# A minibinder interface on Asb130

The methionine that begins the chain of Asb130, an Alphabaculovirus protein, offers a binder both a flexible nonpolar side chain and backbone groups for hydrogen bonding. It belongs to a site that runs across tyrosine-rich strands to a C-terminal helix.

Target sequence: MFAFQYPVTGDYITVYFDMQNYYFYYNEIEKLLDSDSNRIKSSSKRRLVRKFKTAKFLLLADALLLLDCYTNTKPVKKFFKNSLLPVLRGYQKSYKKTL

Starting binder, 86 residues: SKELTPKEKKAWLKFQQQLTRYIVKKGLTKEETAKEIVKENSPEEVKQILKAIKYKVENEKEFSEQAKKQFKEIRKLMKKELKKKS

Computed backbone of the complex, before any changes:
């Protein structure tokens, strides 16, 4: 389990790892997108967001796709790219050496 | 951190899989998860998991202080549950 702090709001993103996949909470990512400038882009994207909400947990690819459903997500995408993903990738390398 | 014994590495991996299964797949709380992990494993295996968690919290640079706090909390809950098991 990991926890990353989003510097803009101080909110945390929790990540679980089962030796195969990384899992994110939908509600934690949605909270980072809880701003007047973050709106769902279209009705097709709204259906996709509803699917993710129902799932409650997202794989990494789906977490990134959730970000693409909203407008004005550059700060959150930058946080994922520069802070979160490098740590997870580094851990994945270390884990594979352990095996 | 990366210098865990083979037994401790196995215990850490097993714990990560169990933690993810109970929290993510089954939607349990940390307290419920600690109870299930202690129930699922022998007392000897639980002691190895507790040692592995402590080692990782102390030596893993990739963990934030918030993640370390969460690992310490679940370790404490598991120790409590282990004492009840006789």

Every structure here is computed, and every verdict on binding rests on a prediction rather than a measurement. All edits are in the binder. Each mutant is made from, and compared with, the working design, meaning the best one so far.

## Helix 4 and the loop before it

Q66L changes a helix 4 glutamine that lies against target A3 and Y12. Predicted binding is essentially unchanged, and Q66 stays. Leucine meets the same partners, while binder K25 loses touch with target Y23. A more hydrophobic side chain here appears to bring no net benefit.

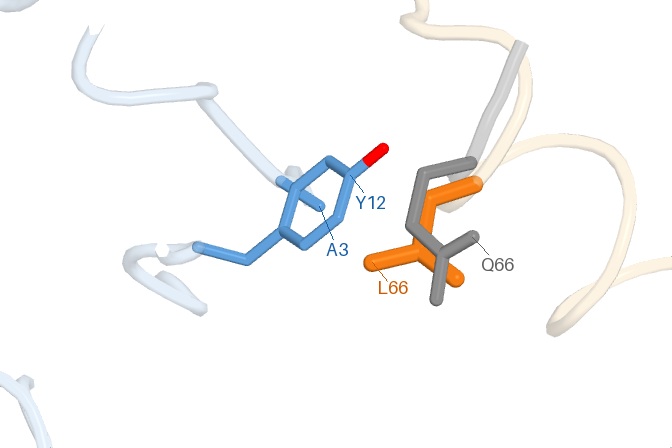
Q66L beside target A3 and Y12, with the old side chain gray, the new one orange and target residues blue. In every panel, a dashed line is a polar contact in that particular model; the text goes by what most predictions agree on, which may be fewer bonds.

Q66R puts arginine in place of the same glutamine. The result is a large predicted gain, and R66 enters the working design. Its partners are still target A3 and Y12, so the contacts alone do not explain the gain. Arginine's reach and positive charge may supply something leucine cannot.

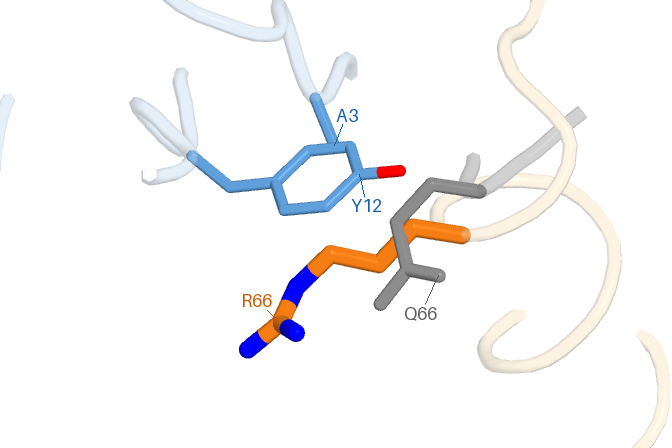
Q66R with target A3 and Y12.

A turn further along, Q70I replaces a glutamine resting on target M1. This brings a predicted loss. Isoleucine also reaches M1, but a polar, flexible side chain may suit the chain terminus better.

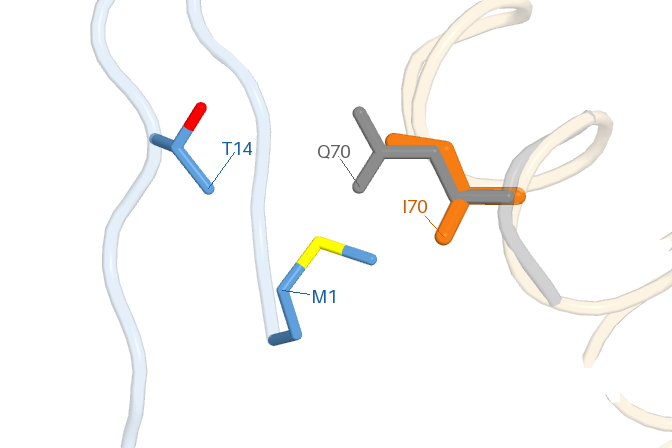
Q70I with target M1 and T14.

S64M alters the loop serine that hydrogen-bonds to the backbone of target A3. The predicted loss is large, and the binder can no longer be placed with confidence. Methionine lacks the hydroxyl and is probably too bulky to sit so close to the strand.

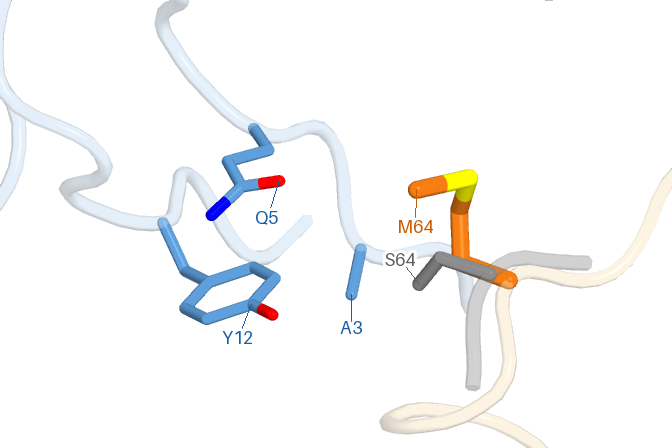
S64M with target A3, Q5 and Y12.

## The target's sheet and N-terminus

V24I enlarges a helix 1 valine nestled among target Y16, Y23 and F57. A large predicted loss follows. Isoleucine keeps those neighbors and also reaches target Y25, which suggests that the extra carbon crowds an already filled hollow.

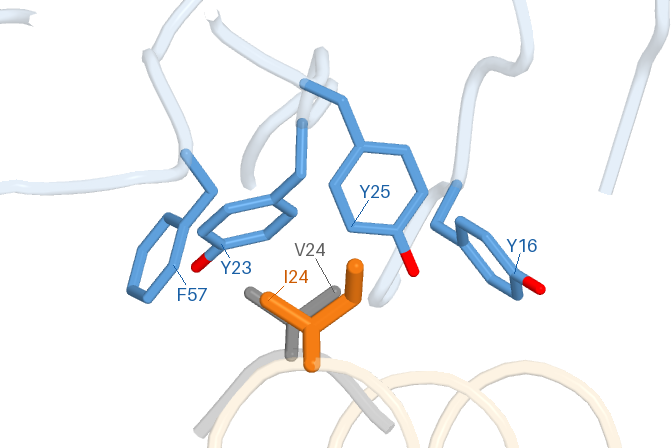
V24I with target Y16, Y23, Y25 and F57.

F71V shrinks a helix 4 phenylalanine that leans on target M1. It comes out as a predicted loss. Valine still touches M1, though binder L13 parts from target L99. Valine may give up the ring's broad surface without offering another interaction in return.

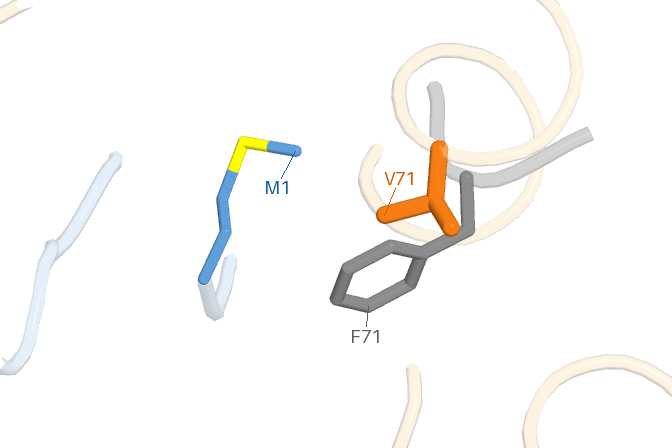
F71V with target M1.

The next mutant combines Q17H, T20I and E62V. Binder Q17 touches target M19, and E62 touches target V87. Binder T20 lies against target Y16, F17, D18 and Y23 and hydrogen-bonds to the F17 backbone. Together the edits cause a large predicted loss, leaving no reliable model of the complex. Removing the threonine hydroxyl is a plausible cause, but its effect cannot be separated from the others.

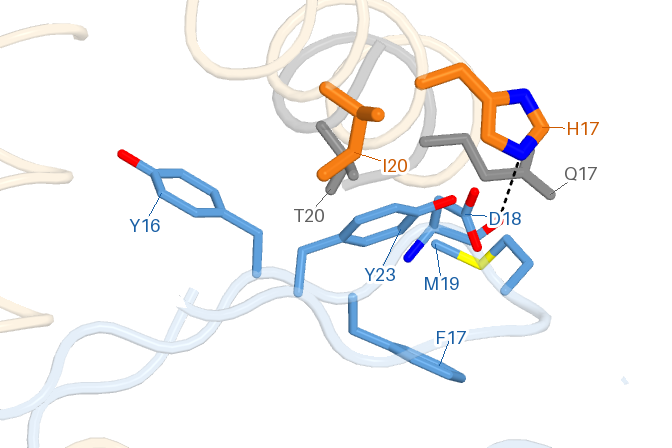
T20I and Q17H with target Y16, F17, D18, M19 and Y23.

## Helix 1, from the target's C-terminal helix to its sheet

W12F, Q70L and M78L come together. Binder W12 hydrogen-bonds to target Y91 and Y95, Q70 meets target M1, and M78 has no consistent target partner. The mutant shows a large predicted loss. F12 only grazes Y91, L70 stays on M1, and L78 remains off the interface. Binder Q16 moves its hydrogen bond from the M1 backbone to Y91. Losing the indole NH could matter, though no edit is isolated.

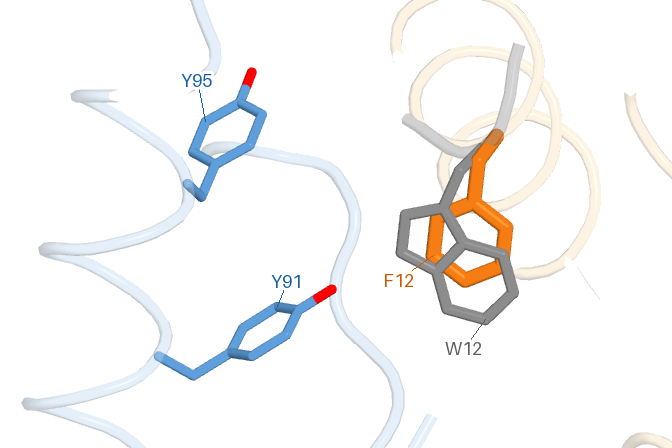
W12F with target Y91 and Y95.

L13I reshapes a leucine that touches target M19, Y95, T98 and L99. There is no clear predicted gain or loss, so L13 stays. Isoleucine keeps only M19 and Y95. Binder Q16 again trades M1 for Y91, while binder K56 hydrogen-bonds to Y95 and binder F63 meets Y91. These shifts may offset the lost packing.

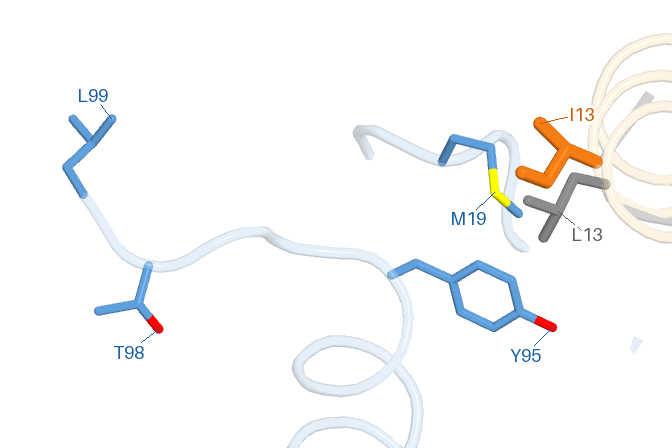
L13I with target M19, Y95, T98 and L99.

Q17I replaces the glutamine beside target M19. The prediction is a loss. Isoleucine touches target D18 as well as M19, and a nonpolar group next to that carboxylate may be unfavorable.

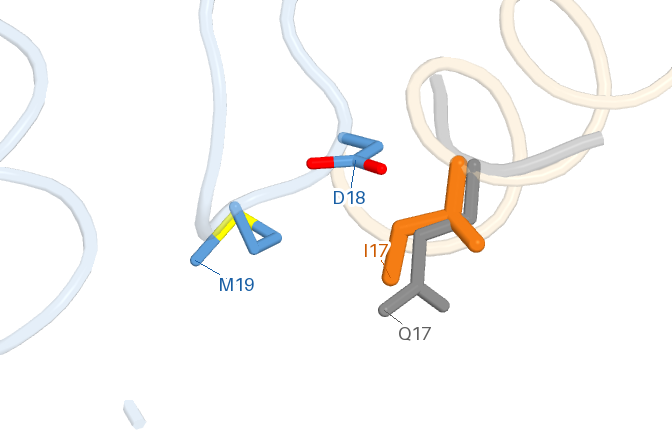
Q17I with target D18 and M19.

Another mutant carries L13Y, L19F and R66M. Binder L13 sits between target M19 and the C-terminal helix, L19 rests on target Y16, and R66 on target A3 and Y12. The set yields a predicted loss. Y13 touches M19, Y95 and T98, F19 adds target M1, M66 keeps arginine's partners, and binder Q16 bonds to target Y91. Giving up the favorable arginine is a likely contributor, although the effects are entangled.

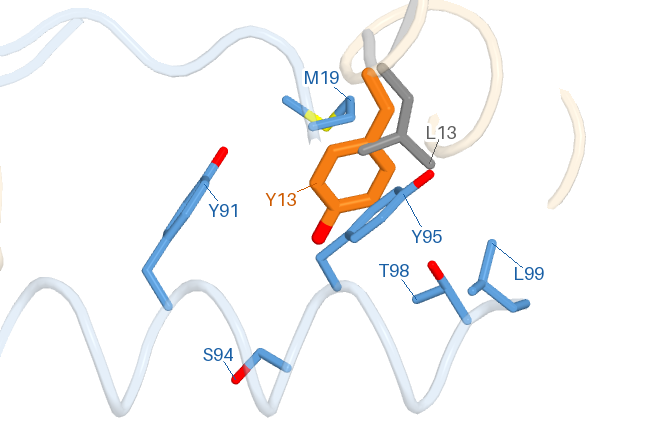
L13Y with target M19, Y91, S94, Y95, T98 and L99.

K25F edits a lysine that only brushes target D18 and Y23. A predicted loss results, even though phenylalanine settles against Y23. The ring may not make up for removing a positive charge near D18.

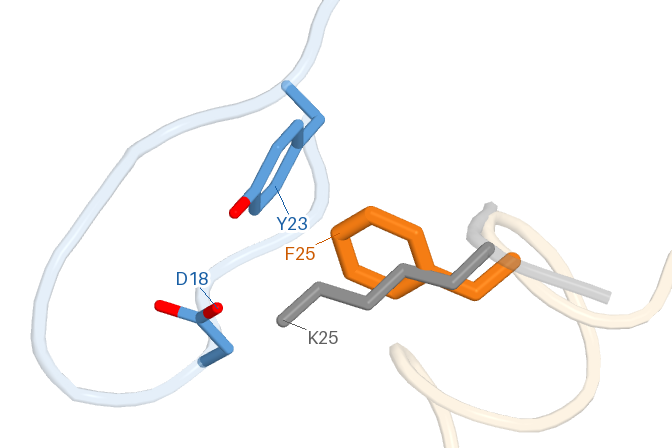
K25F with target D18 and Y23.

L13V, K25N and A67W alter the leucine against target M19 and Y95, the lysine near target Y23, and an alanine against target F2. This is a large predicted loss, with no trustworthy binding position. Tryptophan may not fit where alanine approaches F2, but either other edit could contribute.

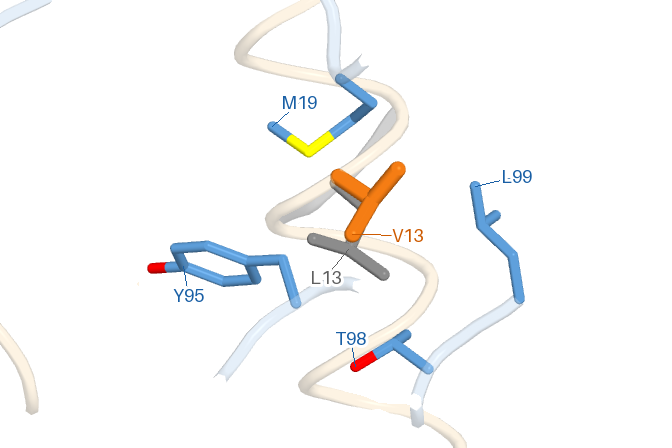
L13V with target M19, Y95, T98 and L99.

V24F puts a ring in place of the valine among target Y16, Y23 and F57. Predicted binding suffers a large loss, and the docking becomes uncertain. Together with V24I, this suggests there is little room for anything larger than valine.

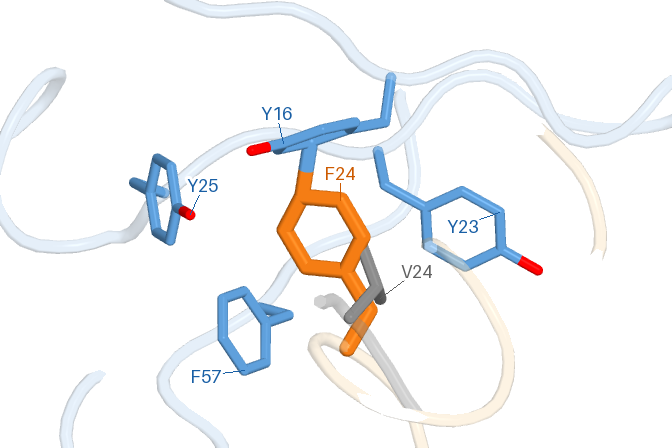
V24F with target Y16, Y23, Y25 and F57.

## Around target M19, Y91 and Y95

L13Y, now alone, replaces the leucine touching target M19, Y95, T98 and L99. It delivers a large predicted gain and joins the working design. Tyrosine gives up L99 but reaches target Y91, and its broad ring probably fits this methionine- and tyrosine-lined surface better than leucine or isoleucine. The earlier loss with L13Y therefore points to L19F, R66M or their combination.

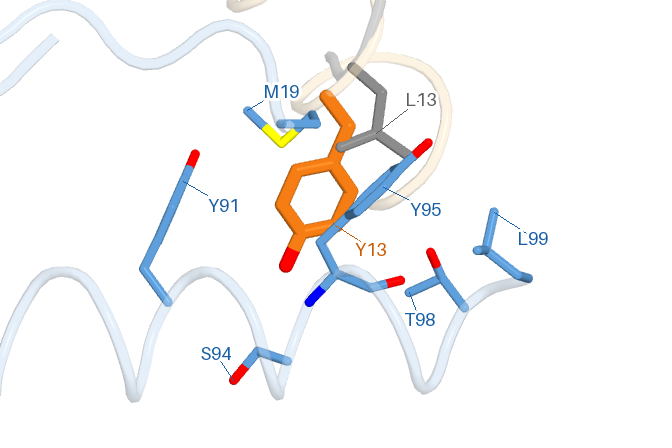
L13Y with target M19, Y91, S94, Y95, T98 and L99.

W12V removes the tryptophan, which now hydrogen-bonds to target Y91 only. The outcome is a large predicted loss. Valine scarcely reaches Y91, and binder Q16 leaves the target M1 backbone to bond and pack with that tyrosine. The indole's bulk or polarity may help keep this region arranged.

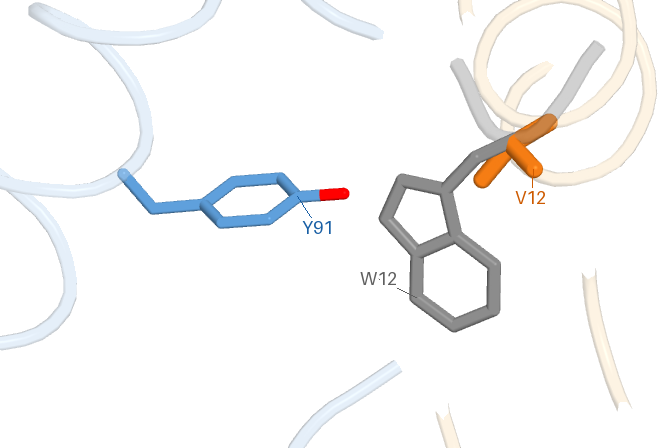
W12V with target Y91.

Q16L, R21Y and F71N arrive together. Binder Q16 hydrogen-bonds to the target M1 backbone and touches target M19, R21 has no regular target contact, and F71 rests on M1. The combination is a predicted gain, and all three are carried forward. L16 packs against target F2 and M19, N71 now bonds to the M1 backbone, and Y21 stays off the interface. Binder L19 gains M1 and A67 gains F2, while Y13 loses target Y91. Passing the backbone bond to position 71 may free position 16 for nonpolar packing, but no edit can be credited alone.

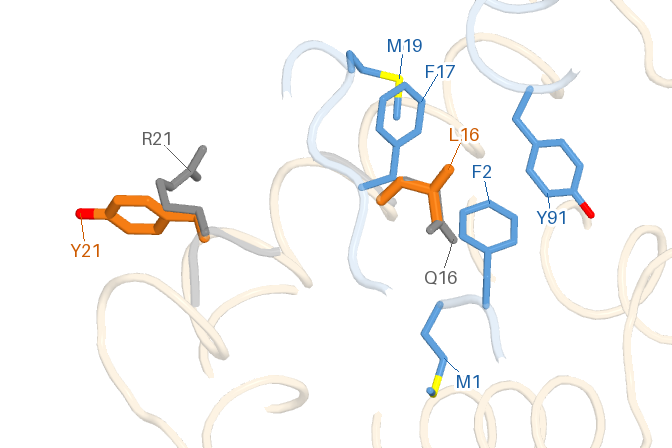
Q16L and R21Y with target M1, F2, F17, M19 and Y91.

W12F changes a tryptophan that now has no lasting target contact. It registers a predicted loss, so W12 stays. F12 packs against target Y91, binder Y13 reaches target S94, and binder Q17 bonds to target Y95. These added contacts do not explain the loss. Tryptophan may instead support the binder's own shape.

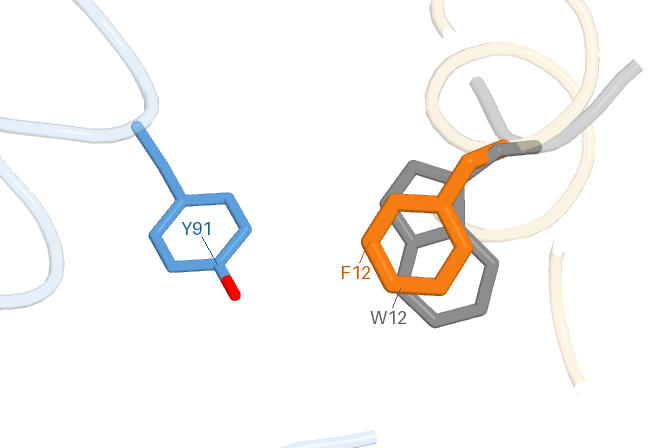
W12F with target Y91.

## The interface as a whole

The best design carries L13Y, Q16L, R21Y, Q66R and F71N. It has a confidently modelled interface and a large predicted gain over the start. In this model, binder R66 forms a salt bridge with target E28, a plausible reason for arginine's advantage.

Final sequence: SKELTPKEKKAWYKFLQQLTYYIVKKGLTKEETAKEIVKENSPEEVKQILKAIKYKVENEKEFSERAKKQNKEIRKLMKKELKKKS

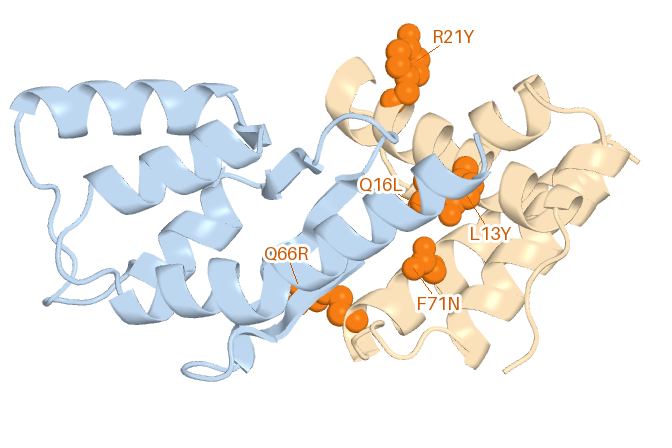
The final complex, with the target pale blue, the binder pale orange and side chains that differ from the start as orange spheres.

The predictions favor tyrosine at binder position 13 against target M19 and Y95, arginine at 66 near target E28, and compact valine at 24 among the sheet's aromatic rings. They favor keeping S64 for its bond to the target backbone, with T20 playing a similar role in the models. L16 and N71, supported only together with Y21, provide nonpolar packing and a backbone bond at the target's N-terminus.

W12 is preferred even without a steady contact. The predictions argue against extra bulk at binder positions 24 and 64, and against the nonpolar replacements tried for Q17, K25 and Q70. On this target, touching more residues is often not enough for a predicted gain.